Q: The target is prefoldin subunit 3: MTDIKVKDDDMTTVMQMPGGEVEGEDGSTREAMPKATFITDLESFIKKEGTPGAALEKLQRLLNALKFIEQRLTQKKAKLKYKLPEIEKSYACAVQMEAAANEGEALTTHYELGQCIYAKAKVNVHEDDKVCLWLGANVMLEYPRAEAIELLGRQLSDAKTALKIVVEDMGFLREQITITEVNMARTFNWDVKKRRADKDKEAKEEGVEVN

The starting minibinder is: GDRDRRRFLEELFERLFREFVEEFRPYLDDKQIDFYFDLLRMMKEDIGDLDEEDQREFLENNFDFLRNRLREWFQ

Computed backbone of the complex, before any changes:
């Protein structure tokens, strides 16, 4: 059963605007998600707003807010999808270096000398426990390998959790957008039905008064 | 009269919903199918008092509306 069916008995309360974003210092930011309510008594909603046009304007404002949040979540998802593989590779590399060091072996790899040219390198991971991590903004810092593994592991876990949350929020948001768009279509259809009924009534009255 | 219009609408709804499920079942779980069924059913109830020509028009438009949204999402 869906969120739509939870509130069948209170059907004139149709929109809850978002309260804003909730933000943590550690990047644990989550969008305050509006909740669309499926309209079961359409006539009461339209009468409350005054006209079908006013009702549609109110629904359009909610739809615009939802689409704005969707755009931000899409951008956040794209950033996470780009960043996640890089963290995974860095973490796997640091773990591989630790494993080789524990066996007393150097790692052989290829070092980029320039675009499209590489040379072989031996990395003496068994003699040196330091790695350099690129932090962005032209900052590269040296870490003990164990600390780098811990840092990268935490970053990987945080990125996976953030991606999971964004995907879940986008799913919920898509449902709220759909409910809002359905309510708008129903309001428009109600108005069309009303105008057709009024024209039929006018035609009857004019026909009776002929001659 | 009213019984004939109700029968027509229910039969048309069932056919259109079957087609909807056949298209989107690979992408949707059972809860999501129930969600779209409930939405489409409620939109169907809005048009139960119309004649068969109008019922067909609005019902087909309702299904096309949701199909287009889903196609955008998965495509």
């Amino acid at each position: 059963m869906t969120d739509i069916k939870v509130k069948d008995d209170d059907m004139t309360t149709v929109m809850q605007m978002p309260g804003g974003e909730v933000e943590g210092e550690d990047g644990s930011t989550r969008e305050a998600m509006p909740k669309a309510t499926f309209i079961t008594d359409l006539e009461s909603f339209i009468k409350k707003e005054g006209t079908p046009g006013a009702a549609l304007e109110k629904l359009q404002r909610l739809l615009n807010a939802l689409k704005f949040i969707e755009q931000r979540l899409t951008q956040k998802k794209a950033k996470l999808k780009y960043k996640l593989p890089e963290i995974e590779k860095s973490y796997a590399c640091a773990v591989q270096m630790e494993a080789a060091a524990n066996e007393g072996e150097a790692l052989t790899t290829h070092y980029e000398l320039g675009q499209c040219i590489y040379a072989k390198a031996k990395v003496n991971v068994h003699e040196d426990d330091k790695v350099c991590l690129w932090l962005g903004a032209n900052v590269m810092l040296e870490y003990p390998r164990a600390e780098a593994i811990e840092l990268l592991g935490r970053q990987l876990s945080d990125a996976k959790t953030a991606l999971k949350i964004v995907v879940e929020d986008m799913g919920f948001l898509r449902e709220q957008i759909t409910i809002t768009e359905v309510n708008m279509a129903r309001t428009f259809n109600w108005d069309v039905k009303k105008r057709r009924a009024d024209k039929d009534k006018e035609a009857k009255e004019e026909g009776v008064e002929v001659n | 009269g009213d019984r004939d219009r109700r029968r027509f609408l229910e039969e048309l709804f069932e056919r259109l919903f079957r087609e909807f499920v056949e298209e989107f079942r690979p992408y949707l779980d059972d809860k999501q199918i129930d969600f779209y069924f409930d939405l489409l059913r409620m939109m169907k109830e809005d048009i139960g008092d119309l004649d068969e020509e109008d019922q067909r028009e609005f019902l087909e438009n309702n299904f096309d509306f949701l199909r287009n949204r889903l196609r955008e999402w998965f495509q």

A: All structures and binding effects here are computed predictions, with no experimental measurements behind them.

Q: What do the binder edits D38Y, L50Y and F58E do?

A: They give a better predicted binder, which becomes the running best. In the binder's loop, Y50 hydrogen-bonds to target K193, which leucine only rested against. On helix 3, E58 gives up phenylalanine's packing against target N189 and V192, while position 38 on helix 2 has no stable contact either way. The binder repositions, losing some helix 2 packing but bringing its L66 to target T178 and its W73 to target E70 and I177. No single edit can take the credit.

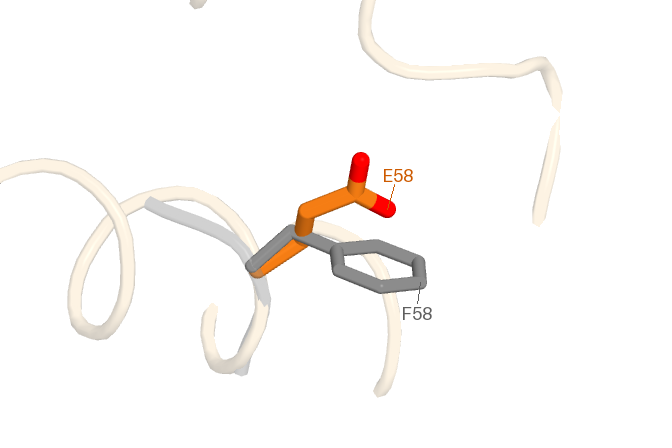
The F58E site, with the old side chain gray and the new one orange; target residues, blue in close-ups, are too distant to appear here. Dashes in these pictures mark polar contacts in a single prediction; the text goes by what most predictions agree on, which may be fewer bonds.

Q: With those three kept, what about L39F, Y50D and L66I?

A: This candidate underperforms in silico. Binder F39 on helix 2 adds target I179 and V182 to leucine's contacts with target F38 and T178. However, D50 loses the hydrogen bond to target K193, and I66 on helix 3 only grazes T178. Those losses may outweigh the extra packing.

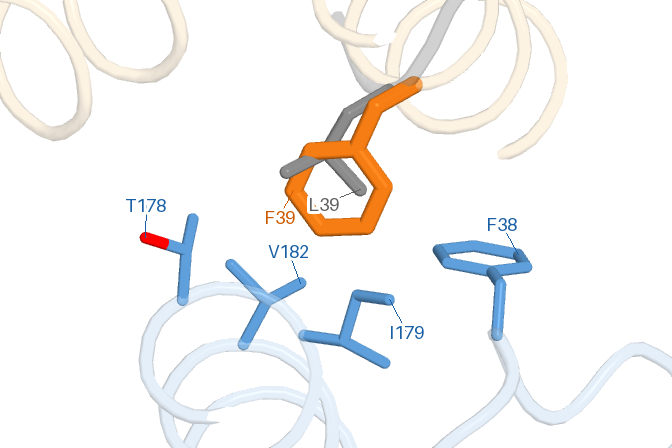
L39F beside target F38, T178, I179 and V182.

Q: How do M42A, F65E and R69F compare with the running best?

A: They are computed to be strongly unfavorable, and the binder cannot be placed reliably. In the running best, M42 on helix 2 meets target F38. On helix 3, F65 covers target E181 and V182, and R69 forms a salt bridge with E181. Removing that positive charge while adding a negative one nearby plausibly turns attraction into repulsion.

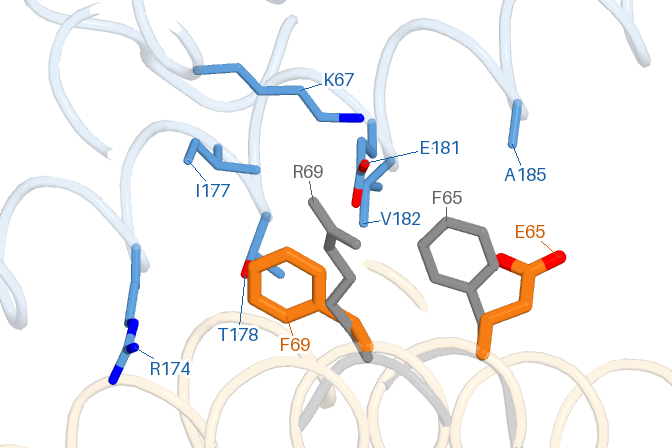
R69F and F65E overlaid on the earlier pose, near target K67, E181 and V182.

Q: And Q32S, F35M and F65V?

A: The result is a poorer predicted binder. On helix 2, S32 hydrogen-bonds to target E175, which glutamine only brushed, and M35 keeps phenylalanine's contacts with target E175 and I179 while adding target F38. But V65 loses target E181 and V182, perhaps because valine is too short. The binder also shifts, parting its L66 from target T178 and breaking its W73 hydrogen bond to target E70.

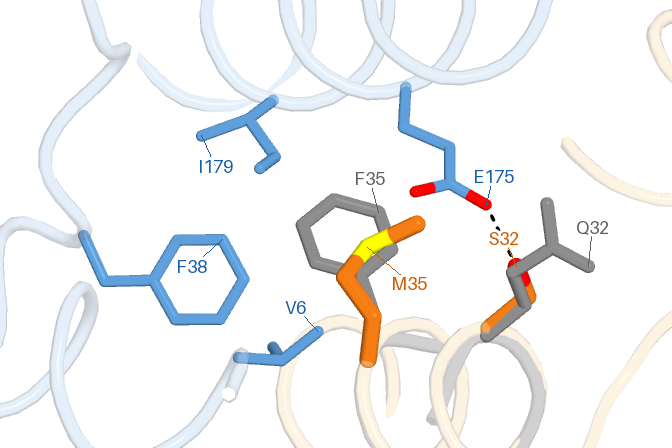
F35M and Q32S with target V6, F38, E175 and I179.

Q: What happens with F35K, Y50D and R69Y?

A: The candidate underperforms badly in silico, with no dependable bound arrangement. The edits replace three binder anchors: F35 against target E175 and I179, Y50 bonded to target K193, and R69 paired with target E181. Tyrosine cannot supply that salt bridge, though any of the three edits may contribute.

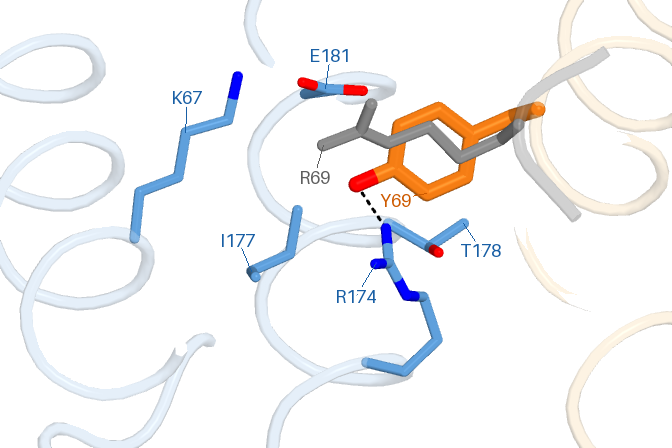
R69Y among target K67, R174, I177, T178 and E181.

Q: What does F65L do alone?

A: It is computed to be favorable and joins the running best. Leucine keeps phenylalanine's contact with target V182 and drops the one with E181. Binder L39 also reaches V182, and binder E58 gains a salt bridge to target K193. A medium-sized hydrophobic side chain may let the neighboring residues settle more comfortably.

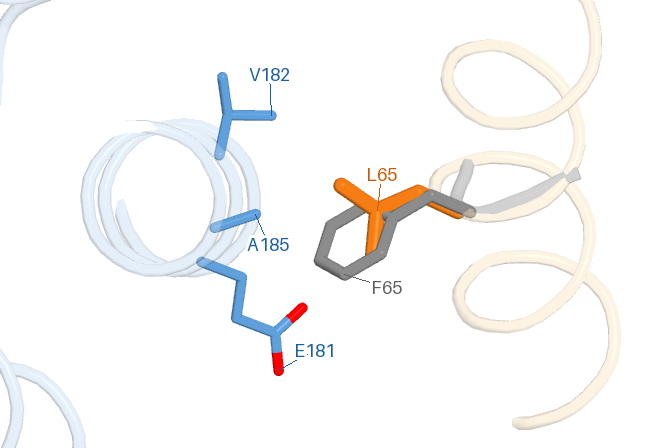
F65L next to target E181, V182 and A185.

Q: From there, how do Q32V, F35Y and F37L fare?

A: They make a much poorer predicted binder. Helix 2 positions 32 and 37 have no lasting target contact before or after. Binder F35 sits against target E175, T178 and I179, whereas Y35 only skims E175 and I179. Its added hydroxyl may be hard to accommodate there. The binder shifts, and a salt bridge gained between its D54 and target R196 does not compensate.

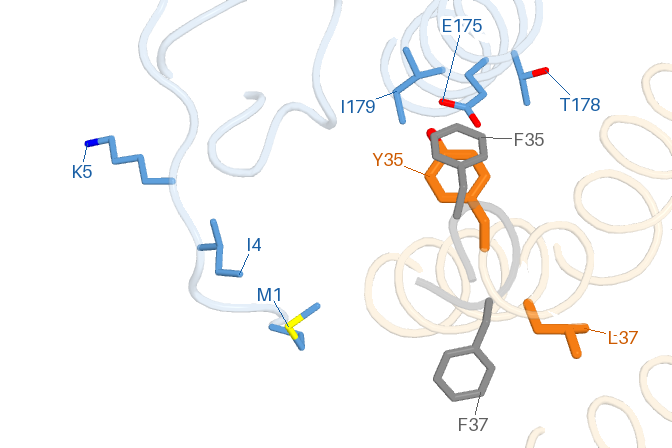
F35Y and F37L with target residues including I4, E175, T178 and I179.

Q: What about D34R, Y38R and M43F?

A: These helix 2 edits are computed to be about neutral, so the running best stands. Binder R34 gains a contact with target V6, and R38 trades a faint touch on target I4 for packing against target M11 and F38. F43 extends methionine's contact with target V182 to A185 and R186. The binder moves, however, separating its E58 from target K193 and its L65 from V182, which may cancel the gains.

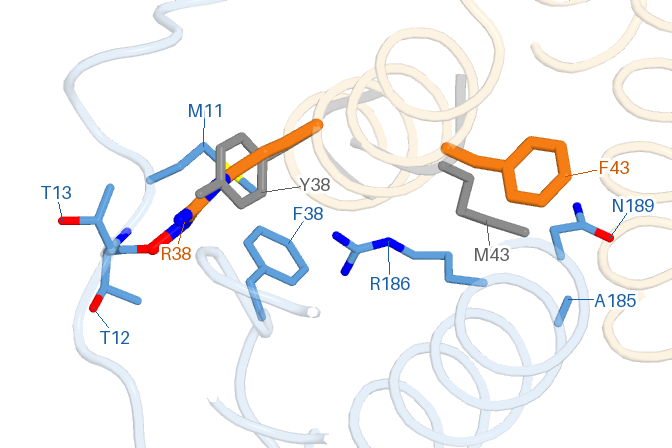
Y38R and M43F near target M11, F38, A185 and R186.

Q: How does the candidate with F37Y, E58D and L65H do?

A: In silico, it underperforms by a wide margin. Binder position 37 still has no stable partner, the shorter D58 loses the salt bridge to target K193, and the pose changes. H65 only brushes target E181 and V182, suggesting that a polar ring is a poor substitute for leucine against valine.

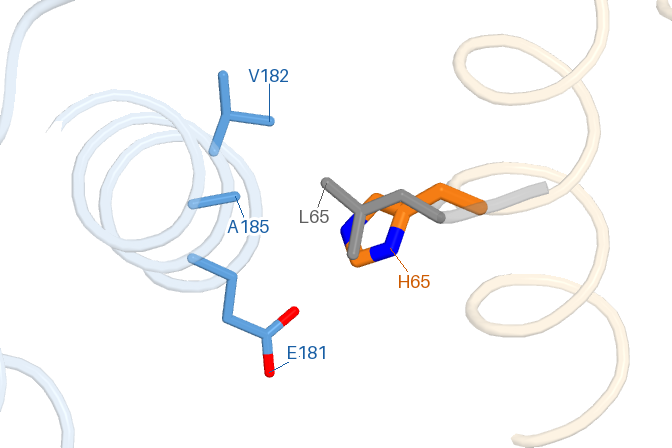
L65H facing target E181, V182 and A185.

Q: What comes of F35K, Y36L and F74E?

A: Together they are computed to be unfavorable. Binder K35 forms a salt bridge with target E175 but gives up target T178 and I179, so charge pairing may not replace the ring's packing. L36, like tyrosine, hardly reaches T178, and E74 near the binder's end loses a slight touch on target R174. The shifted binder gains contacts with target R186 and R196 but loses others with V182 and K193.

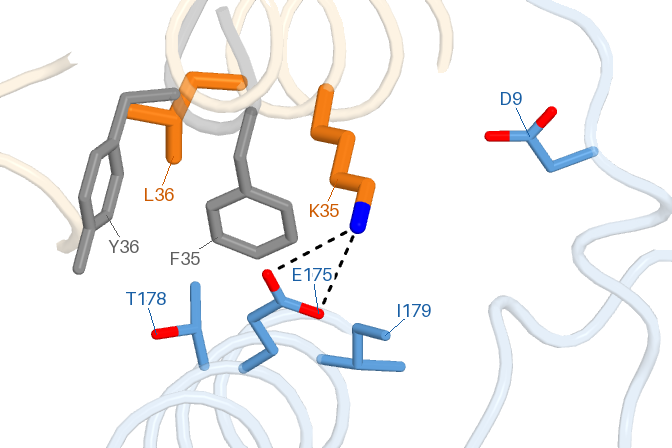
F35K and Y36L with target D9, E175, T178 and I179.

Q: And E52R by itself?

A: It performs about the same in silico and is not carried forward. Neither side chain at this helix 3 position engages the target, which probably explains why reversing the charge matters so little.

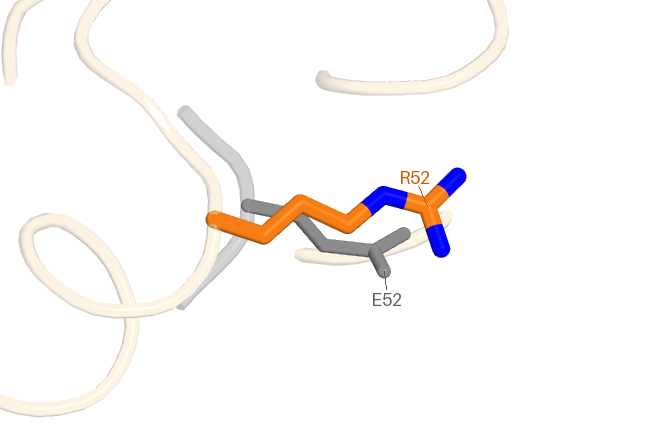
E52R, with no target residue near enough to show.

Q: What is the effect of R69A?

A: This one edit yields a far poorer predicted binder. Alanine loses the salt bridge to target E181, and binder W73 loses its hydrogen bond to target E70 and its packing against I177. Although arginine lies near the like-charged target K67, it appears to secure this end of helix 3.

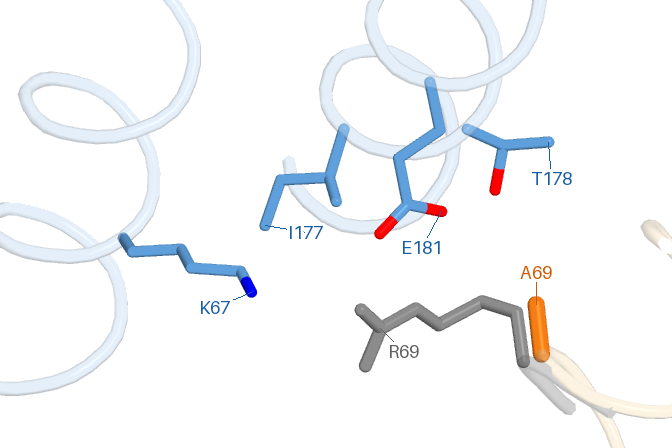
R69A beside target K67, I177, T178 and E181.

Q: How about F37A, M43A and D46E?

A: That helix 2 combination underperforms in silico. Binder position 37 remains without a stable contact. E46 keeps aspartate's salt bridge to target R186, adding packing there and a backbone hydrogen bond with target K193. A43, though, leaves target V182 and only grazes target F38. The lost hydrophobic bulk may be the cost, despite new packing by binder Y36 and L39.

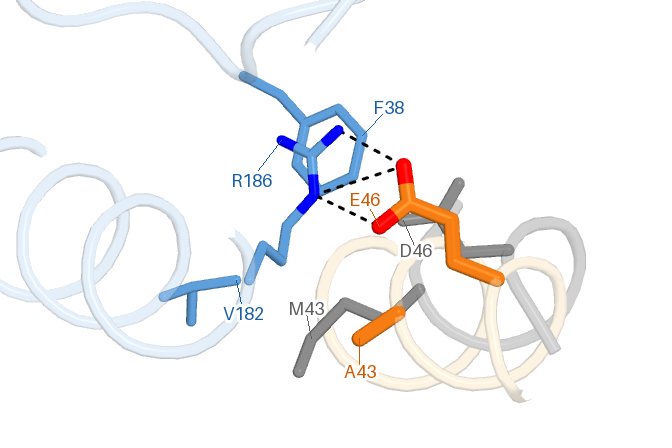
D46E and M43A with target F38, V182 and R186.

Q: What do L39A, M43F and E58F give?

A: This candidate outperforms the running best in silico and replaces it. Binder A39 keeps target F38 but releases V182, while F43 covers target V182, A185 and R186, where methionine met only V182. Restored F58 exchanges the salt bridge to target K193 for packing against N189 and V192. As the pose adjusts, binder F35 and Y38 reach target F38, binder Y36 meets target T178, and binder L65 leaves V182. The small A39 may make room for F43 one helical turn away, but the edits' effects cannot be separated.

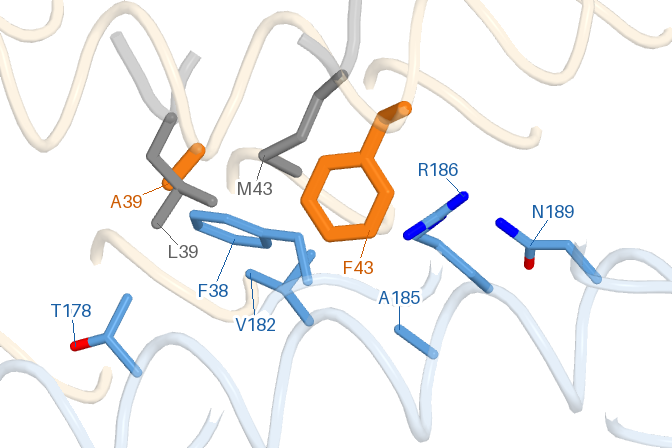
M43F and L39A near target F38, V182, A185 and R186.

Q: On that design, what do Y38H, E57K and L66E do?

A: They are computed to be highly unfavorable. Binder H38 still lies against target F38, but K57 on helix 3 loses glutamate's salt bridge to target R196. E66 replaces leucine's packing against target T178 and V182 with a negative charge near target E181, and binder W73 loses its hydrogen bond to target E70 and its contact with I177. Both new charges seem mismatched to their surroundings.

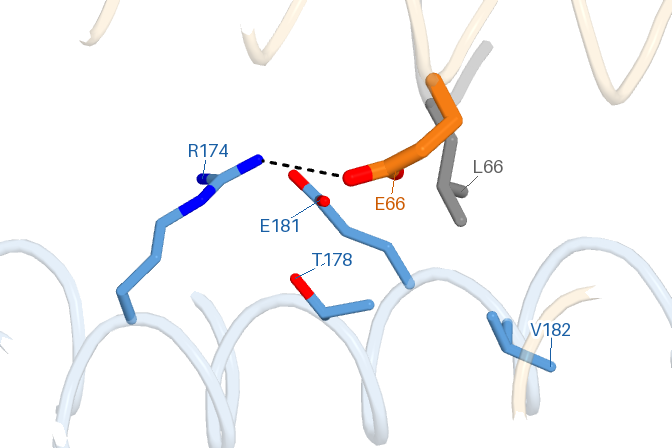
L66E among target R174, T178, E181 and V182.

Q: Which design is best overall?

A: The one carrying D38Y, L39A, M43F, L50Y and F65L, with position 58 back to phenylalanine. It is a far better predicted binder than the start, with a confidently modelled interface.

Its sequence is: GDRDRRRFLEELFERLFREFVEEFRPYLDDKQIDFYFYALRMFKEDIGDYDEEDQREFLENNFDLLRNRLREWFQ

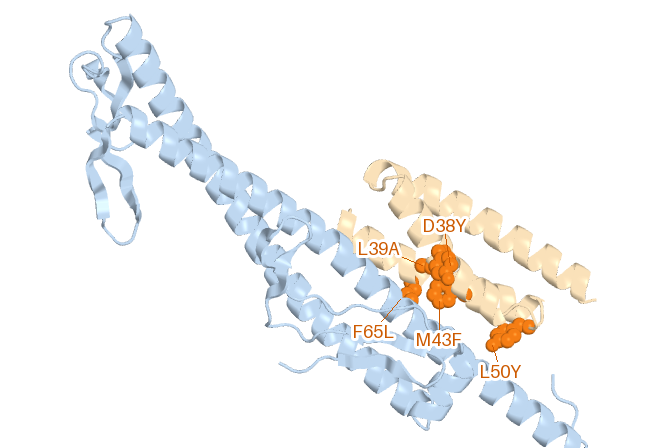
The final complex, with the target pale blue, the binder pale orange and side chains that differ from the start as orange spheres.

Q: What does this target want from a binder?

A: The predictions favor hydrophobic coverage of target F38 and the target helix from E175 to V192. Binder F35, M42, F43, F58 and L66 supply much of it, helped by Y36 and Y38. Bigger is not always better: leucine is preferred to phenylalanine at binder position 65, and alanine works at 39 alongside F43 and F58.

Around that core, the predictions favor complementary charges. Binder R69 paired with target E181 has the clearest support, with binder W73 nearby against target E70, R174 and I177. Acidic binder D46, D54 and E57 face the target's basic R186, K193 and R196, and binder Y50 rests on K193.

They argue against removing binder R69. Less certainly, since these edits come in combinations, they also disfavor replacing F35, shrinking position 43 to alanine, and placing aspartate at 50, lysine at 57, or polar side chains at 65 and 66.